# A minibinder for a whitefly dehydratase

The binder covered a surface of strands and loops near the N-terminus of the mitochondrial-like hydroxyacyl-thioester dehydratase type 2 from Bemisia tabaci, possibly a single domain of that protein. All structures and effects on binding were computed, not measured.

Target sequence: MLKLFKSCYRNHGDKTVKFLNSTAKMIHLQVGQTVTIKRTVTQAVLEQFMKISGDCNEVHMQKPALVHGALLNSFVSAVIGTRLPGHGTLLLGQNLRFPNPCYLGEEITIVVTIESVKKIVVCSFNCSVIDDINSPKAVLTGTAKLLCKS

Starting 66-residue binder: MTVLERLLELLENPTPETVPEIQALIEQFKREKTEDVVVMLNPNPDGTVDGEIEHGDDRYRFSFQV

The two are predicted to dock like this:
């Protein structure tokens, strides 16, 4: 609990920003803005998600174990709520698709992109993995409608 | 030299000649297995790109002209 709490605070308002060049600016919410992060679902993470959610569907315990679609969406939620647009953002709605399965141990690349900035902010998101032939495949795609703190 | 080290080096003094390499290195991050890196990019209508890279406890802010 303390470790999770500190991790969330470290990602919020960290003042250790180093400006690499003289034209570097404050980043403000704008159309086309993206964040890219990576996650890997370990056995321990999968087990904790089954415990938290109660979703113990046998497909999540098979070999190879299927990662919950909801767990993938929780990574999108974390980006939205802590990175882009960031703290204070309310999720009003989502459209989700799961084009391909994601399996335990696969490294997931998560990209969130701002599509429009009005009273309601719209973002798109993509979670992808690299398949057996070293080719990317989407495991979660969608859009979200957001109310951002001004 | 790692991808990140090269990228940070180029971002200290970007030039029109190095911008294609900067962009290629950023795309390479999207493909590499590195959990500790967060990349944020904000392309502007005037052709500048403002960005931030977070690696561990370090956060790097930069800008370059496309």
């Amino acid at each position: 609990m303390l470790k999770l709490f500190k991790s969330c605070y470290r990602n919020h308002g960290d003042k250790t920003v180093k400006f690499l060049n003289s034209t570097a600016k404050m980043i403000h919410l704008q159309v086309g803005q993206t964040v890219t992060i990576k996650r890997t679902v370990t056995q321990a993470v999968l087990e904790q998600f089954m415990k938290i959610s109660g979703d113990c569907n046998e497909v999540h315990m098979q070999k190879p174990a299927l990662v919950h679609g909801a767990l993938l969406n929780s990574f999108v939620s974390a980006v939205i709520g802590t990175r882009l647009p960031g703290h204070g953002t309310l999720l009003l709605g989502q459209n989700l698709r799961f084009p391909n399965p994601c399996y335990l141990g696969e490294e997931i690349t998560i990209v969130v992109t701002i599509e429009s900035v009005k009273k309601i902010v719209v973002c798109s998101f993509n979670c992808s993995v690299i398949d057996d032939i070293n080719s990317p495949k989407a495991v979660l795609t969608g859009t979200a409608k957001l109310l951002c703190k001004s | 030299m790692t991808v990140l080290e090269r990228l940070l080096e180029l971002l200290e003094n970007p030039t029109p000649e190095t911008v294609p390499e900067i962009q290629a290195l950023i795309e390479q991050f999207k493909r590499e297995k590195t959990e500790d890196v967060v990349v944020m990019l904000n392309p502007n209508p005037d052709g500048t790109v403002d960005g931030e890279i977070e690696h561990g406890d370090d956060r790097y802010r930069f800008s370059f002209q496309v």

Binder strand 1 paired with the target backbone at T34 and T36, and strand 3 at K18 and L20, with two helices alongside. Each candidate was compared with the parent sequence, the best design at that point.

## The strands and helix 1

With N42S and N44Q in strand 1, the binder was expected to bind more tightly. Serine kept the hydrogen bond to target Q30, while the longer Q44 turned a glancing contact with that residue into another. Either mutation could have contributed, and both were carried forward.

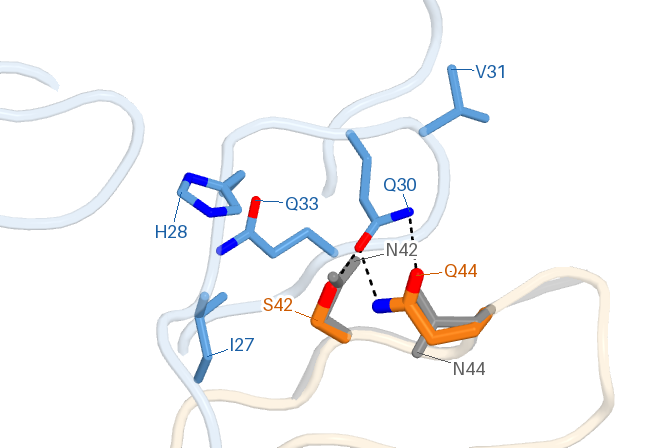
N42S and N44Q near target Q30 and Q33, with old side chains gray, new ones orange and target residues blue. Each close-up shows one of several predicted models, with close polar atoms joined by dashes; a bond that most other predictions lack is treated as absent in the text.

Carrying E12A in helix 1, the modelled complex appeared as stable as that of the parent sequence. Both side chains only grazed target L20 and N21, suggesting that the glutamate contributed little. It was left in place.

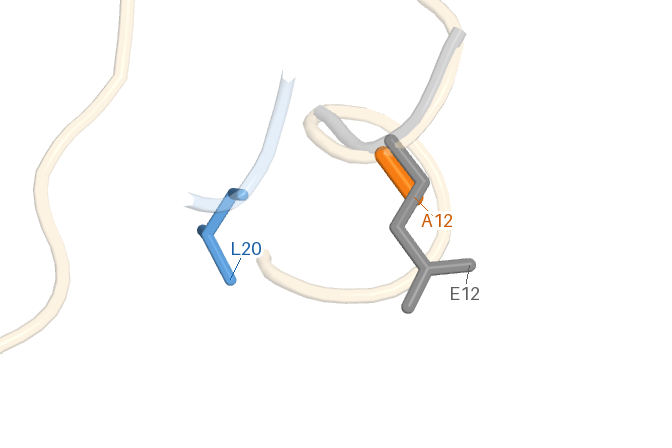
E12A beside target L20.

Predicted engagement of the target by the F62W candidate fell sharply. In strand 3, F62 had rested against target L20, whereas tryptophan yielded no reliable bound arrangement. The larger ring may not have fitted.

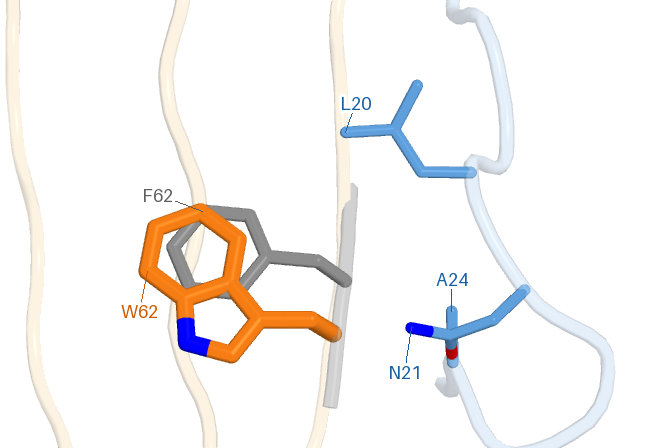
F62W laid onto the earlier pose, near target L20, N21 and A24.

The candidate with D50E and E52Q in strand 2 was predicted to be an improved binder. The longer E50 still lay against target K25 and now hydrogen-bonded to its backbone, while position 52 remained marginal to target I27. The added reach offered a plausible, though unisolated, explanation. Both mutations were retained.

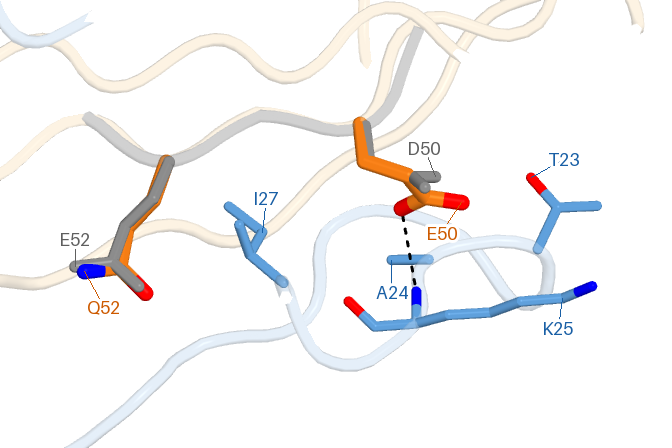
D50E and E52Q near target K25 and I27.

The predicted outcome of E32R in helix 2 and R59N in strand 3 was a loss of engagement. Position 32 stayed peripheral. N59 preserved backbone pairing with target K18 but lost the arginine's hydrogen bond to the backbone of target G13. Removing a positive charge near target R83 brought no net benefit in this pair.

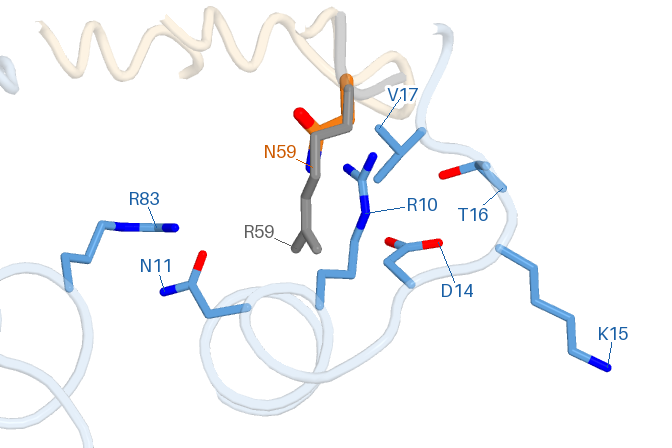
R59N near target V17 and R83.

Once M40F and L41P were made in strand 1, the predicted grip was far looser. M40 had contacted target V35, and L41 had paired with the backbone of target T34; the candidate could not be placed with confidence. Proline lacks the amide hydrogen used in strand pairing, although the bulky phenylalanine may also have interfered.

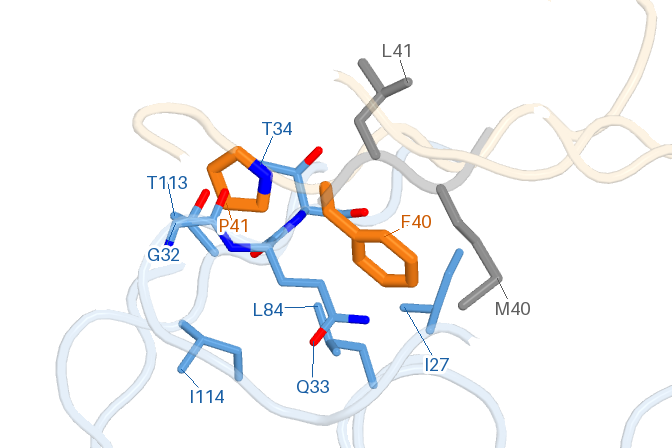
M40F and L41P laid onto the earlier pose, near target I27, Q33 and T34.

With F62Y, the binder was expected to bind less tightly. Tyrosine still met target L20, but distant contacts with target G32 and Q33 disappeared as others formed. Together with the tryptophan result, this suggested little tolerance for a ring larger or more polar than phenylalanine.

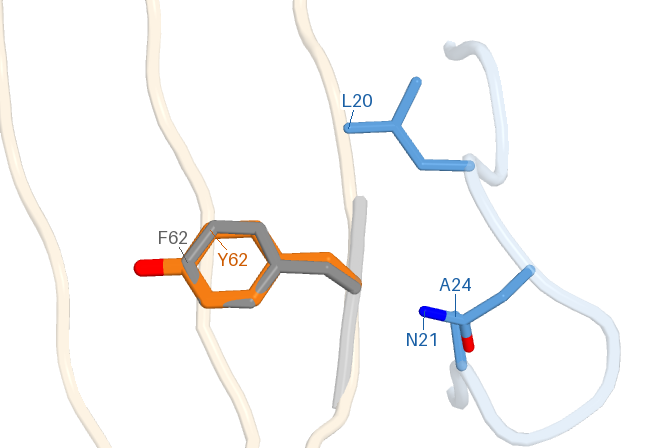
F62Y near target L20, N21 and A24.

## The loop after helix 2 and the neighbouring sheet

Carrying K33M, the modelled complex appeared far more stable. The loop lysine had only brushed target K38 and E107, whereas methionine settled against target T36, I37 and K38. A flexible, uncharged side chain probably suited their nonpolar portions and avoided repulsion from K38. This candidate became the parent sequence.

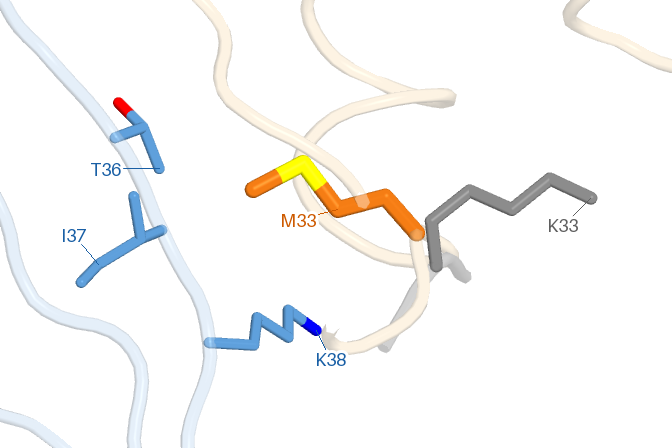
K33M with target T36, I37 and K38.

Predicted engagement by the M33P candidate waned severely, and no dependable bound structure emerged. Proline probably could not reproduce methionine's reach across target T36, I37 and K38, and may have distorted the loop.

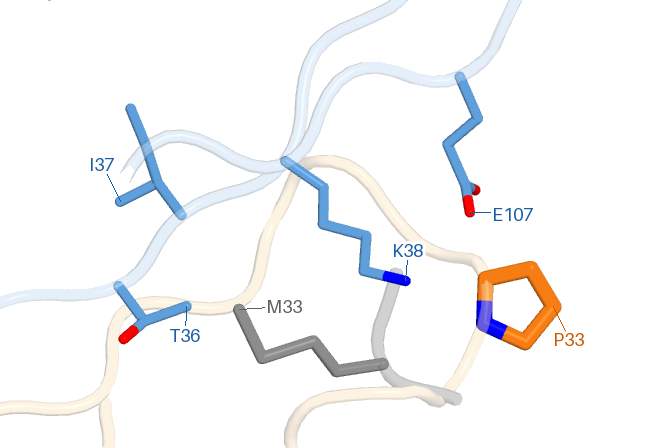
M33P laid onto the earlier pose, near target T36, I37 and K38.

R61V in strand 3 gave a binder predicted to be equivalent. Valine gave up contacts with target V17 and I27 and a hydrogen bond to target K25, but kept the contact with target F19 and the backbone pairing with target K18 and L20. That pairing seemed to matter more than the long side chain. The parent sequence kept R61.

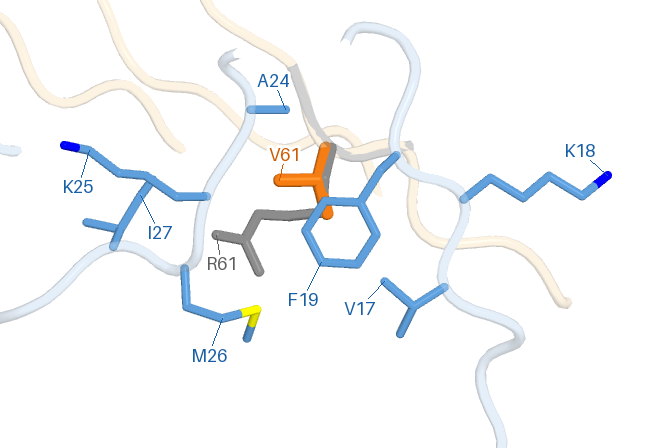
R61V near target V17, F19, K25 and I27.

For T34V in the loop and E50L in strand 2, the predicted outcome was essentially no change. Position 34 remained at the fringe of target K38. Leucine exchanged the hydrogen bond to target K25 for packing against target A24 and M26, which may have compensated. Neither mutation was adopted.

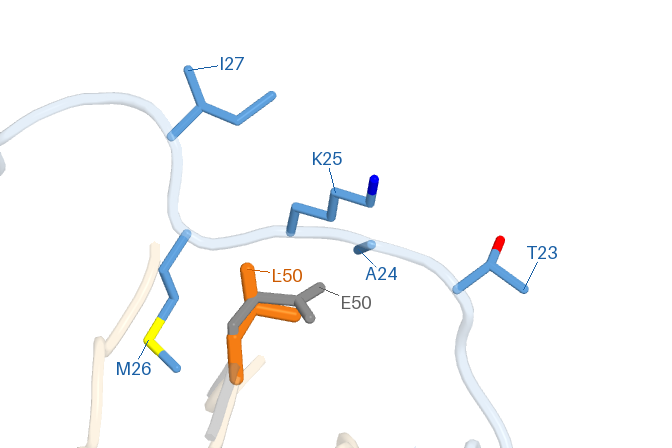
E50L near target A24, K25 and M26.

Once S42N restored the original asparagine, the binder was predicted to grip more loosely. Serine contacted only target Q33 in the current parent sequence; asparagine added target I27 and a hydrogen bond to target Q30. These local gains did not explain the decline, although binder R61 lost its contacts with target K25 and I27.

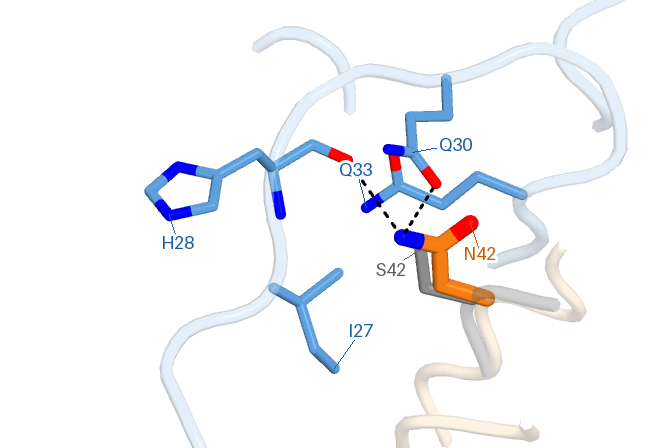
S42N near target I27, Q30 and Q33.

With K30Q in helix 2 and E35N in the loop, weaker binding was expected. Q30 of the binder formed hydrogen bonds to target T36 and K38. However, N35 kept only a backbone hydrogen bond to target R39, losing glutamate's packing against target K38 and R39 and its bonds to target T40. The shorter, neutral residue plausibly suited this basic patch less well.

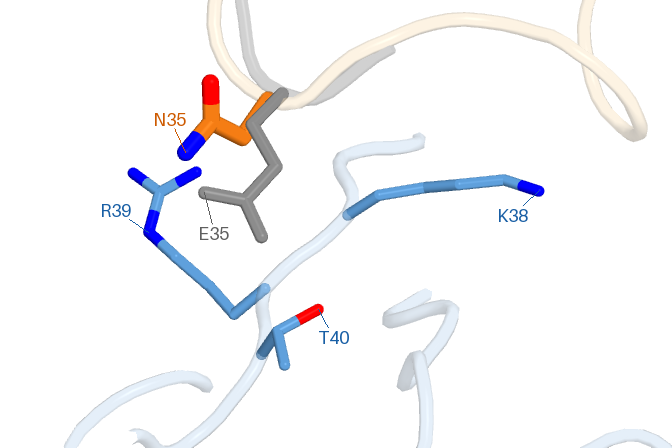
E35N near target K38, R39 and T40.

## The sheet and helix 1 around target R83 and L20

Carrying V38Y in strand 1 and G51L in strand 2, the modelled complex appeared much less stable. Tyrosine kept valine's contacts with target I37 and R83 and added target V35, while L51 made no lasting contact where glycine had skimmed target I27. Binder L11 also parted from target L20. The added bulk may have disturbed the sheet, but neither mutation was tested alone.

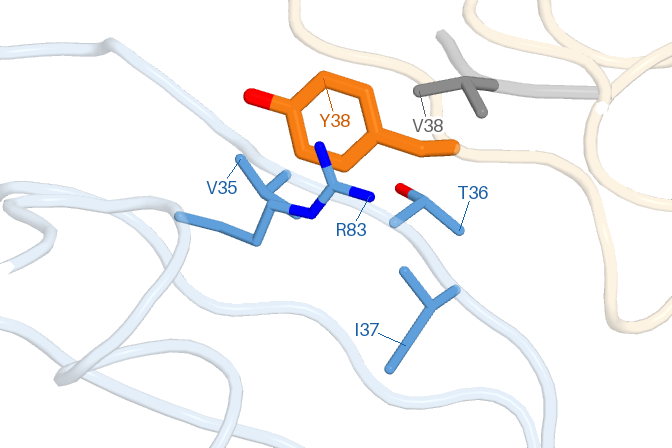
V38Y near target V35, I37 and R83.

Predicted engagement by the candidate combining E12N and S42N weakened. Position 12 remained peripheral, and N42 again bonded to target Q30, but binder Q44 lost its own bond to that residue. The result resembled that of S42N alone, consistent with a preference for serine.

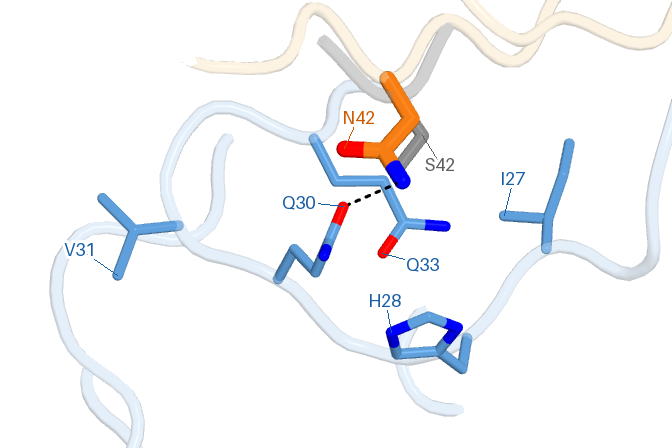
S42N near target Q30 and Q33.

L11K in helix 1 produced a binder predicted to be severely impaired. Leucine had lain against target L20, with its backbone bonded to target N21. Lysine merely skirted target F19, the binder shifted, and its L8 also left target L20. A charge was probably incompatible with this hydrophobic cluster.

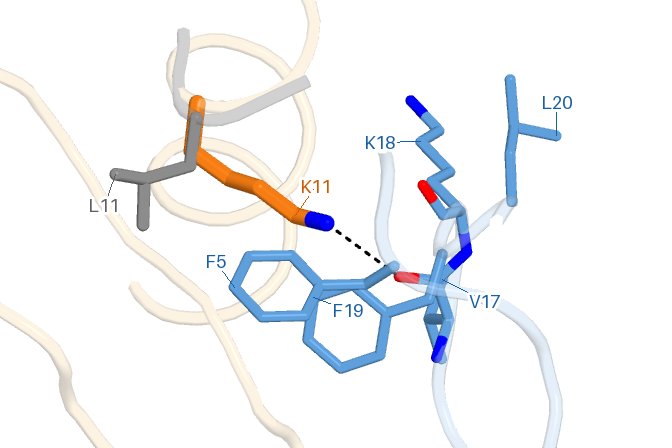
L11K near target F19 and L20.

The predicted outcome of L11F and R59E was a large loss of engagement. The binder again shifted, with F11 moving from target L20 to V17. E59 lost the backbone pairing with target T16 and K18 and only grazed target K3 and L4. Either a poorly fitting ring or the reversed charge could have been responsible.

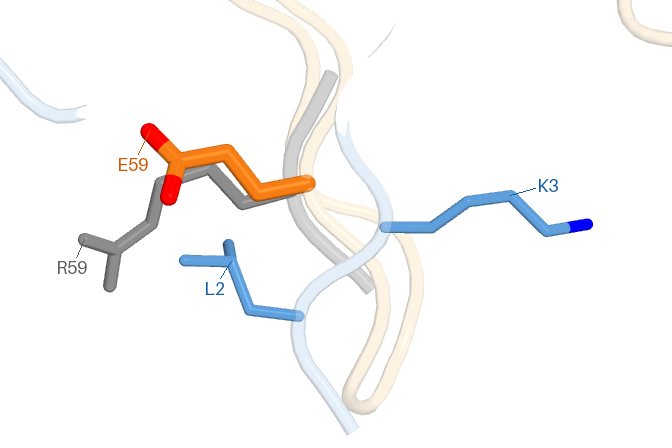
R59E near target L2 and K3, with the old binder laid onto the new pose.

## Requirements of the interface

The best design carried K33M, N42S, N44Q, D50E and E52Q. It had a confidently modelled interface and was predicted to bind far better than the starting binder.

Final sequence: MTVLERLLELLENPTPETVPEIQALIEQFKREMTEDVVVMLSPQPDGTVEGQIEHGDDRYRFSFQV

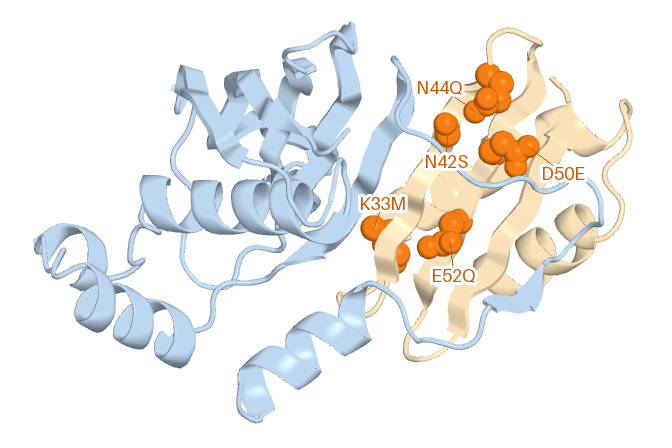
The final complex, with the target pale blue, the binder pale orange and side chains differing from the start as orange spheres.

The predictions favored intact backbone pairing through binder V39 and L41 in strand 1 and R59 and R61 in strand 3. Around target L20, they favored the hydrophobic group of binder L8, L11, Y60 and F62, particularly leucine at 11 and phenylalanine at 62. The clearest single gain came from flexible, nonpolar methionine at 33, lying across target T36, I37 and K38.

Among the binder's polar positions, the models preferred small serine at 42 and, on the evidence of paired mutations only, glutamine at 44, glutamate at 35 and arginine at 59. Position 12 accepted alanine, 61 accepted valine, and 50 accepted leucine alongside T34V.

The predictions argued against lysine at 11, tryptophan or tyrosine at 62 and proline at 33. They also disfavored the pairs M40F with L41P, V38Y with G51L, and L11F with R59E, which suggested avoiding extra bulk or broken backbone pairing where the strands met the target.